The target is a polyketide cyclase from Actinomycetota.

Target sequence: MVHVEKTITVSSSIQDSFDFVADFRNLPKWNPNDESVELLTEGPLRIGSVFRIKTSINNRSLVLDYKIIEWGSPLRASFSTESKLFNAVDSVFLSAGREGTEITYAGDFEFKGIFRLIGPMYFKPILEKLFSENILNLKSYLDSSI

Starting binder: ELPRFTPEQREDLEIAAEMFESIVEEYEKAKKSGESAERLARILSQMFKFRKFVAKYLAEEAKKQKQ

Backbone model:
Amino acid sequence: MVHVEKTITVSSSIQDSFDFVADFRNLPKWNPNDESVELLTEGPLRIGSVFRIKTSINNRSLVLDYKIIEWGSPLRASFSTESKLFNAVDSVFLSAGREGTEITYAGDFEFKGIFRLIGPMYFKPILEKLFSENILNLKSYLDSSI
Amino acid sequence: ELPRFTPEQREDLEIAAEMFESIVEEYEKAKKSGESAERLARILSQMFKFRKFVAKYLAEEAKKQKQ
């Protein structure tokens, strides 16, 4: 199990921040490695909505289908995916404070089969760097947008 | 005695080998840059654990195929 978690404070309201970060169609706007995201399900975002994400991690292309498994606007949302490499849960947590909105983005990765040992060894430093860089892009976007 | 692998299992093993090679490259870079002996020892320990894990994985797969 690999856990990665990053926290920032942004100037946007908690609702605007949630609406942006929890809508995974916005991922390419702050995650340079995300090539595209398509909503596969119809209607408003809810538990059971599915995003298809085409991304590249360390020059390895991946297609991941993320399903909303928790939807608690504007405070939290969670998204699960399964792949041959790992099962993962992404979580966002928001709180309002005196200096703006605090956003925590977390990922939990459980590696499978032959990858149970080498997966964490290989991906943990990559994911730490990726989350660190991307969370700063999220801050820049939300601070400049509102 | 090595088990027979499906094309998917062979691909998975190749991907895992590429990941391991990346870890070896990280170790070599850390050694050249003068990283602490403690950090180098941790990376070496991980490399050894992976080799043992692969041997166990192969043995378990071979056992399944004989049943």

Every structure and outcome here is a computer prediction, based on a model's assessment of the interface, and none is measured.

## Design 1: positions 22 and 29

Q: What do S22D and K29E do to the starting binder?

A: Computed binding goes up, and both edits are kept. In the binder's first helix, S22 only rests against target Y122. D22 also hydrogen-bonds to it and forms a salt bridge with target R60. Position 29 has no lasting contact either way, so the aspartate is the likelier contributor, though packing shifts elsewhere too.

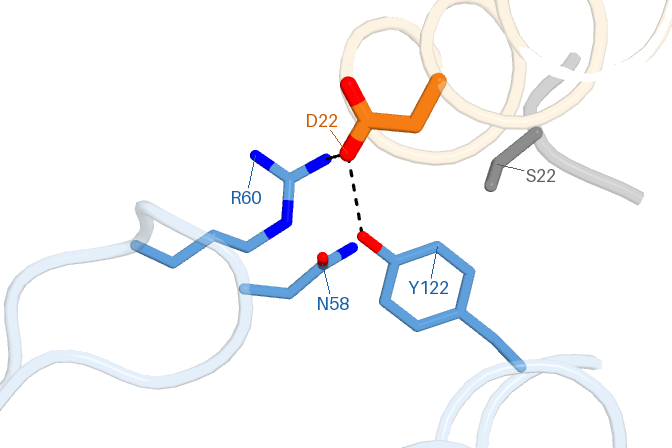
S22D beside target N58, R60 and Y122, with the old side chain gray, the new one orange and target residues blue. These views use one predicted model apiece and draw its polar contacts as dashes; the text counts only contacts that most of the models share.

## Design 2: positions 12 and 19

Q: How do D12N and M19F fare on the best design so far?

A: They are strongly disfavored by the calculation and are dropped. D12 loses the charge that pairs with target K84, while M19, against target F115, I118 and Y122, becomes a rigid ring. With no reliable modelled complex, either edit could be responsible.

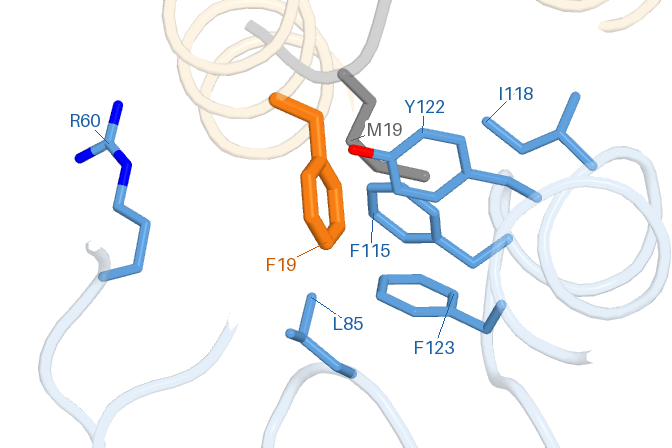
M19F with target R60, L85, F115, I118, Y122 and F123.

## Design 3: positions 19 and 53

Q: What if M19F comes with F53L instead?

A: This design is predicted to bind better, and both edits carry forward. F19 keeps target F115 and Y122 and trades I118 for R60 and F123, plausibly a good fit among aromatic rings. In the second helix, L53 covers target L117, I118 and M121 as F53 does. Neither edit is isolated, but D12N now looks the likelier problem in design 2.

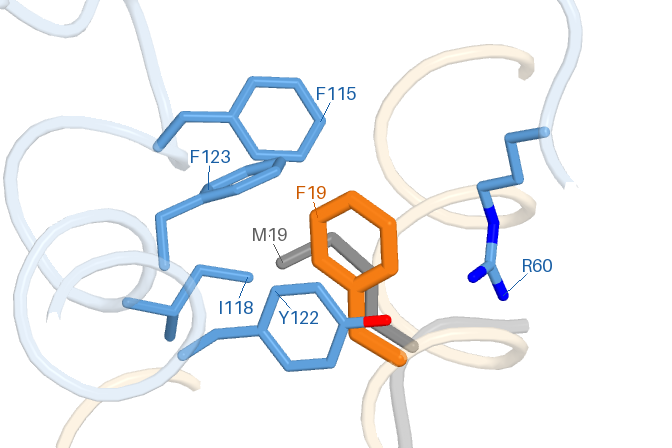
M19F among target R60, F115, I118, Y122 and F123.

## Design 4: positions 23 and 57

Q: What follows from I23S and Y57W?

A: Computed binding falls sharply, so neither stays. Beforehand, I23 only grazes target M121, and Y57 lies against target I114. Tryptophan may be too bulky, or serine may weaken the binder's fold, but the new complex is too uncertain to tell.

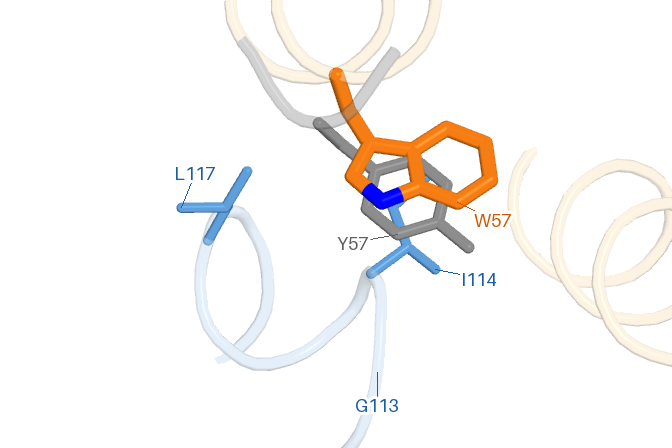
Y57W near target G113, I114 and L117.

## Design 5: along the second helix

Q: What about Q46K, F48D, K49E and K63A together?

A: The set is computed to be favorable, and all four join the best design so far. Positions 46 and 49 touch target M121 before and after, while 48 and 63 have no regular partner. Binder E60 gains a salt bridge to target R116, and L53 loses target M121. The new bridge may explain the gain, but no single edit can claim it.

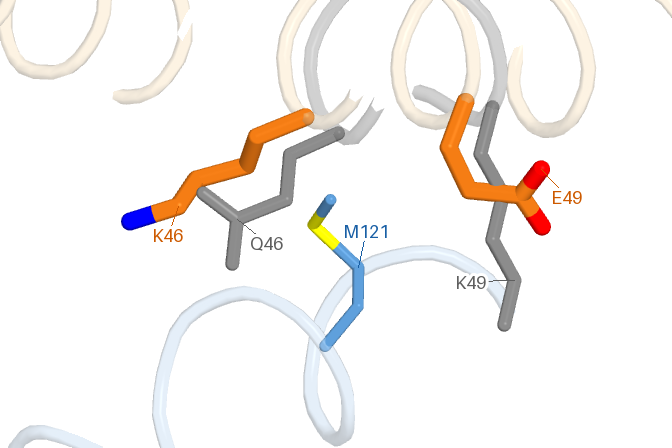
Q46K and K49E beside target M121.

## Design 6: positions 50 and 53

Q: How does the binder respond to F50Y and L53E?

A: It is predicted to bind worse, and the pair is discarded. Y50 still meets target I118 and M121, and E53 meets target L117 and I118, but a hydroxyl and a charge probably suit this greasy patch poorly. Binder K56 also loses target L117, and E60 loses its bridge to target R116.

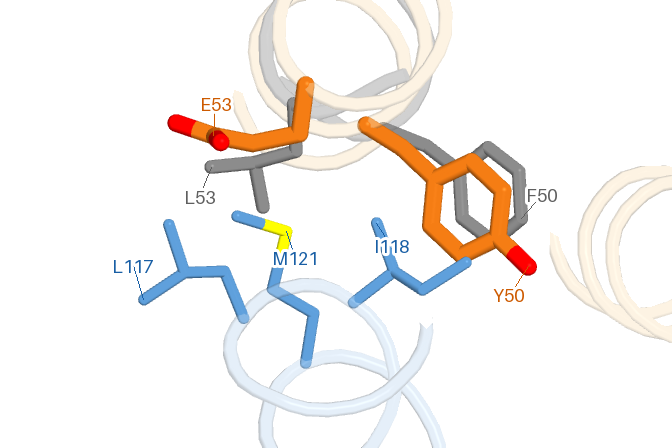
L53E and F50Y with target L117, I118 and M121.

## Design 7: positions 7 and 56

Q: What is the effect of P7Q and K56Q?

A: Computed binding stays about level, and neither is adopted. Position 7 has no steady contact. Q56 leans on target L117 as lysine does, suggesting that this contact needs no charge.

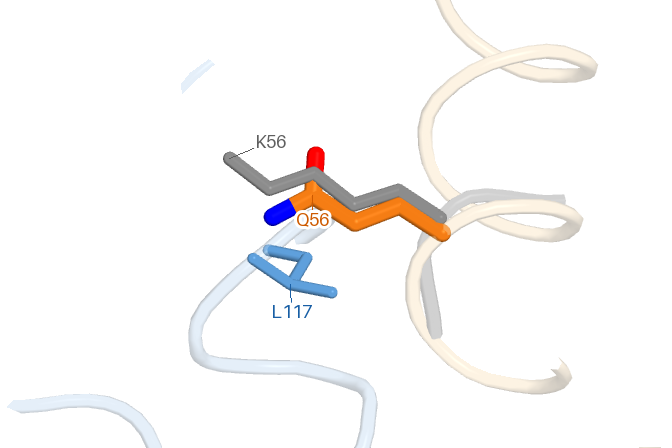
K56Q beside target L117.

## Design 8: positions 56 and 59

Q: And K56Q paired with A59G?

A: The calculation shows no real preference, so the best design so far stands. Q56 again reaches target L117, and position 59 stays off the interface. Binder Y57 picks up target G113 without evident benefit.

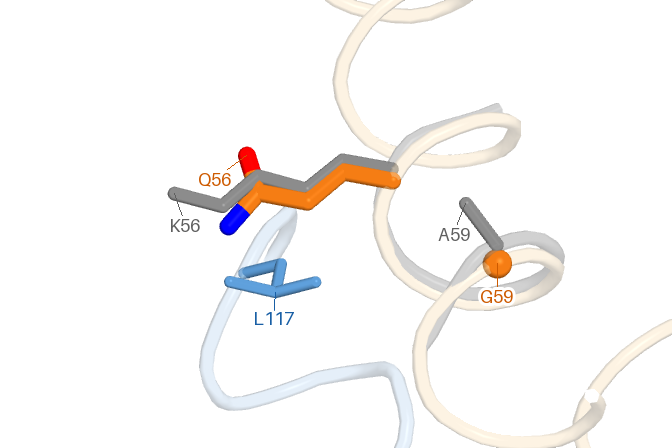
K56Q and A59G with target L117.

## Design 9: positions 15, 19, 23 and 57

Q: Where do I15Q, F19I, I23L and Y57I lead?

A: Predicted binding is far worse, and all are dropped. The edits make I15 polar where it meets target K84 and F115, and remove rings from F19's aromatic cluster and Y57's contact with target I114. I23 has no steady contact to lose. Weaker hydrophobic packing is plausible, though no dependable structure confirms it.

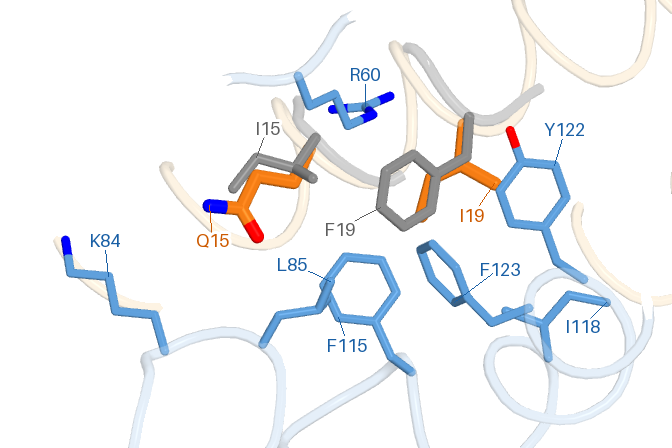
F19I and I15Q with target R60, K84, L85, F115, I118, Y122 and F123.

## Design 10: positions 11, 22, 56 and 60

Q: What happens with E11L, D22G, K56R and E60D?

A: The combination is computed to be highly unfavorable and is set aside. It removes the acids through which E11 and D22 pair with target K84 and R60, shortens the one reaching target R116, and enlarges the side chain on target L117. Lost salt bridges are a reasonable guess, but the binder cannot be placed confidently.

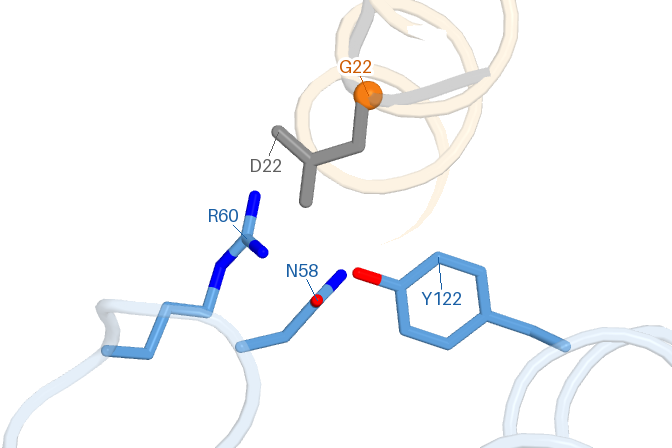
D22G laid onto the earlier design's pose, near target N58, R60 and Y122.

## Design 11: positions 18 and 33

Q: How do E18G and S33N compare?

A: Computed binding hardly moves, and neither is kept. Glycine gives up E18's salt bridge to target R60 but retains the backbone hydrogen bond, while position 33 makes no stable contact. The bridge seems dispensable, perhaps because binder D22 also pairs with that arginine.

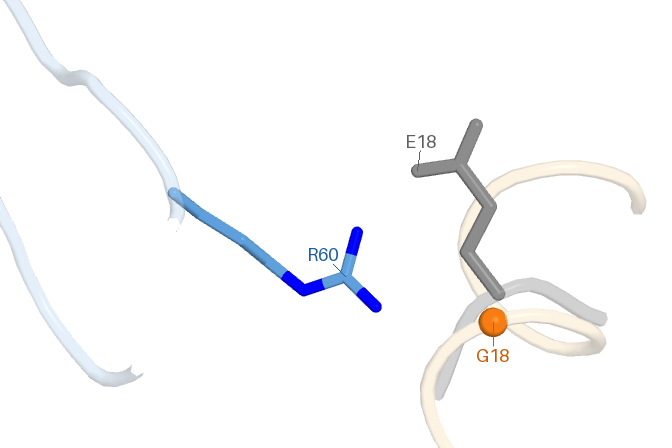
E18G beside target R60.

## Design 12: positions 13 and 22

Q: What comes of L13W and D22F?

A: Computed binding drops steeply, and both are rejected. Phenylalanine cannot make D22's polar bonds to target R60 and Y122, and tryptophan adds bulk where L13 just brushes target I114. No trustworthy complex emerges, but losing D22 is a feature shared with design 10.

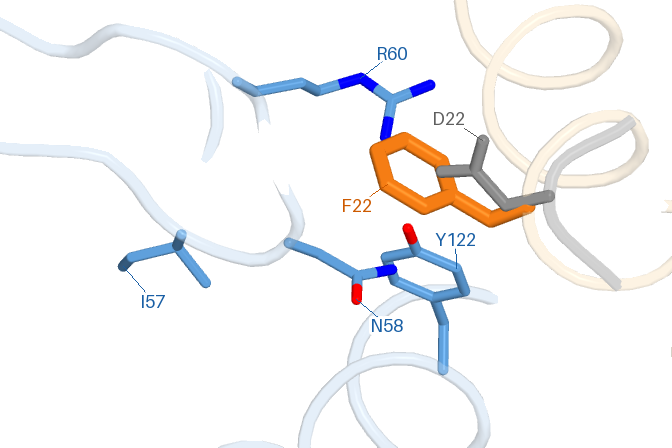
D22F overlaid on the earlier design's pose, with target I57, N58, R60 and Y122.

## Design 13: positions 18 and 52

Q: What does E18G do alongside K52R?

A: Predicted binding is essentially unchanged, so the edits are left behind. The backbone hydrogen bond to target R60 again survives, and position 52 engages the target in neither form.

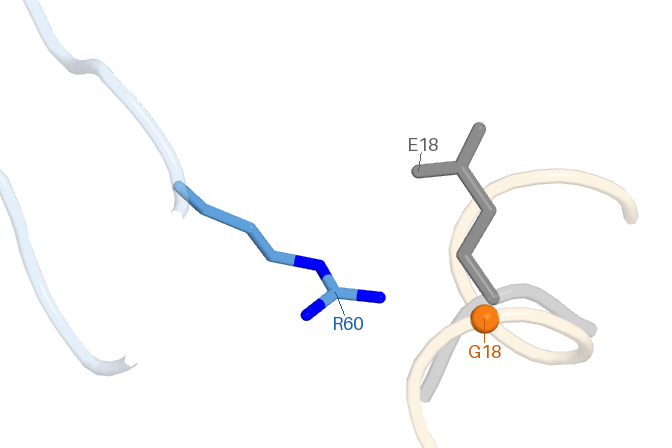
E18G and target R60.

## Design 14: positions 11, 18, 53 and 57

Q: How about E11R, E18P, L53F and Y57V?

A: The calculation heavily disfavors them, and none stays. Arginine could repel target K84, which E11 attracts, and proline could distort the first helix. Valine offers target I114 less surface than Y57, while F53 restores the starting residue. Without a reliable structure, these remain possibilities.

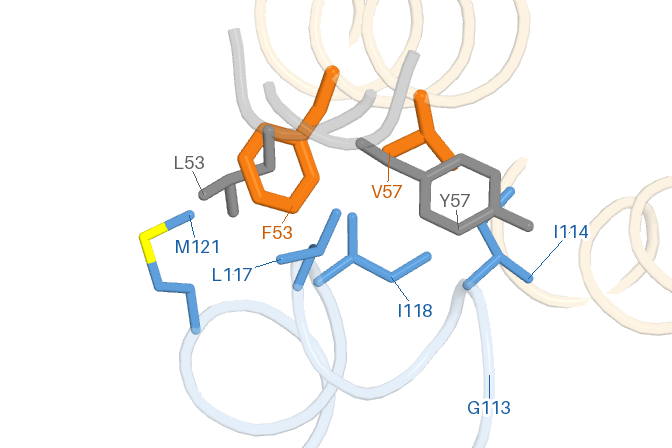
L53F and Y57V with target G113, I114, L117, I118 and M121.

## Design 15: positions 18, 23, 49 and 53

Q: What do E18K, I23F, E49Q and L53P bring?

A: The design is predicted to bind much worse and is dropped. F23 gains target M121 and Y122, but K18 cannot form the salt bridge to target R60, and Q49 scarcely reaches target M121. P53 still touches target L117 and I118, yet binder K56 and E60 lose their partners, as with L53E. Proline may be disturbing the second helix.

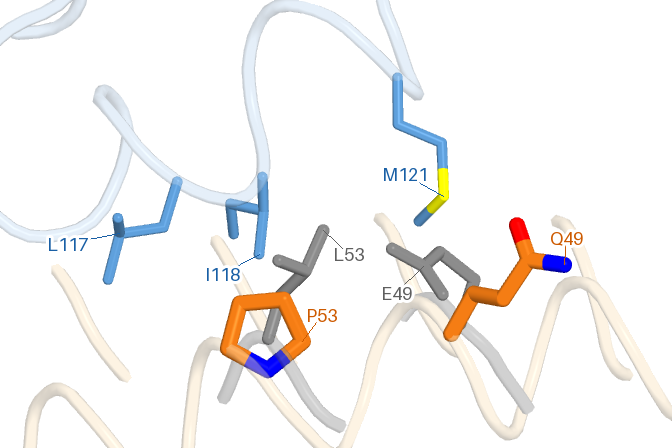
L53P and E49Q near target L117, I118 and M121.

## Design 16: positions 12 and 16

Q: How are D12R and A16L received?

A: Computed binding goes far down, so neither carries forward. D12R puts a positive charge by target K84, and leucine may crowd target I114, F115 and I118, which A16 only skims. The complex is uncertain, but this echoes the loss of D12 in design 2.

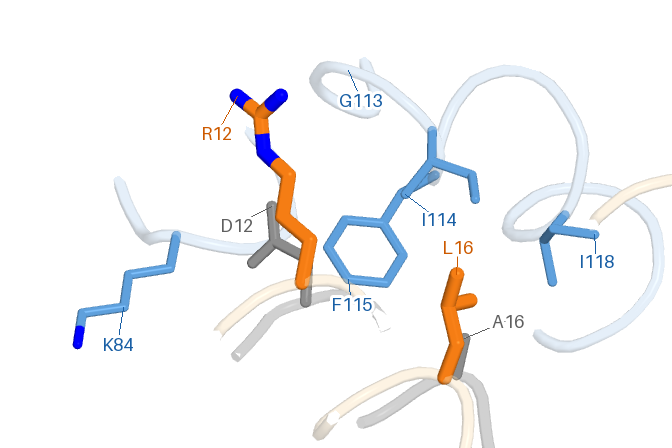
D12R and A16L with target K84, G113, I114, F115 and I118.

## Design 17: positions 18 and 19

Q: What if E18G is combined with F19L?

A: The pair is computed to be very unfavorable and is discarded. E18G is tolerated in designs 11 and 13, so suspicion falls on F19L. No reliable complex is predicted, but leucine probably cannot replace a ring spanning target R60, L85, F115, Y122 and F123.

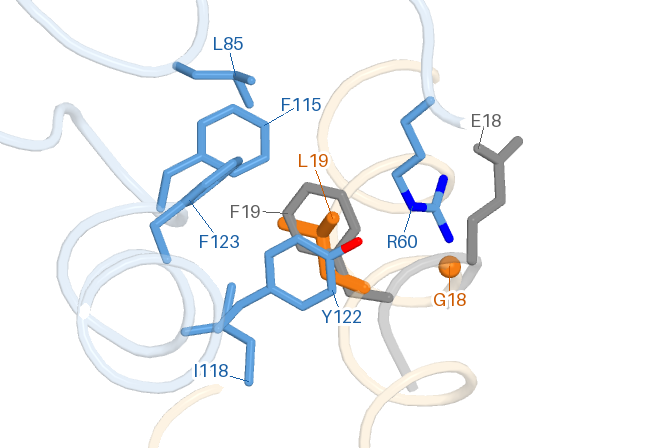
F19L and E18G with target R60, L85, F115, I118, Y122 and F123.

## What the target wants

Design 5 is the best overall and is predicted to bind far better than the start. It carries M19F, S22D, K29E, Q46K, F48D, K49E, F53L and K63A.

Final binder: ELPRFTPEQREDLEIAAEFFEDIVEEYEEAKKSGESAERLARILSKMDEFRKLVAKYLAEEAAKQKQ

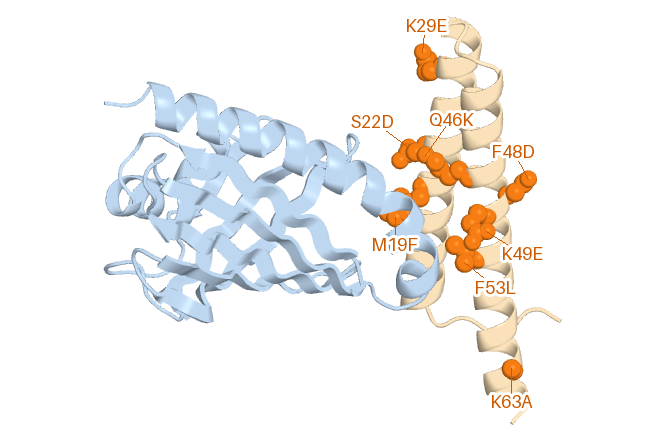
The final complex, with the target pale blue, the binder pale orange and side chains that differ from the start as orange spheres.

The predictions favor a hydrophobic center bordered by acids. On the binder's first helix, that means phenylalanine at 19 against target F115, Y122 and F123, with binder I15 alongside. Aspartate at 22 serves target R60 and Y122, and acids at 8, 11 and 12 surround target K84. On the second helix, F50, L53 and Y57 cover the target's I114, L117, I118 and M121, while E60 pairs with target R116.

The calculation tolerates glycine at 18 and glutamine at 56. It disfavors designs that remove the acid at 12 or 22, swap the ring at 19 for a branched side chain, put glutamate or proline at 53, or replace Y57, although each of those edits is seen only in combination with others.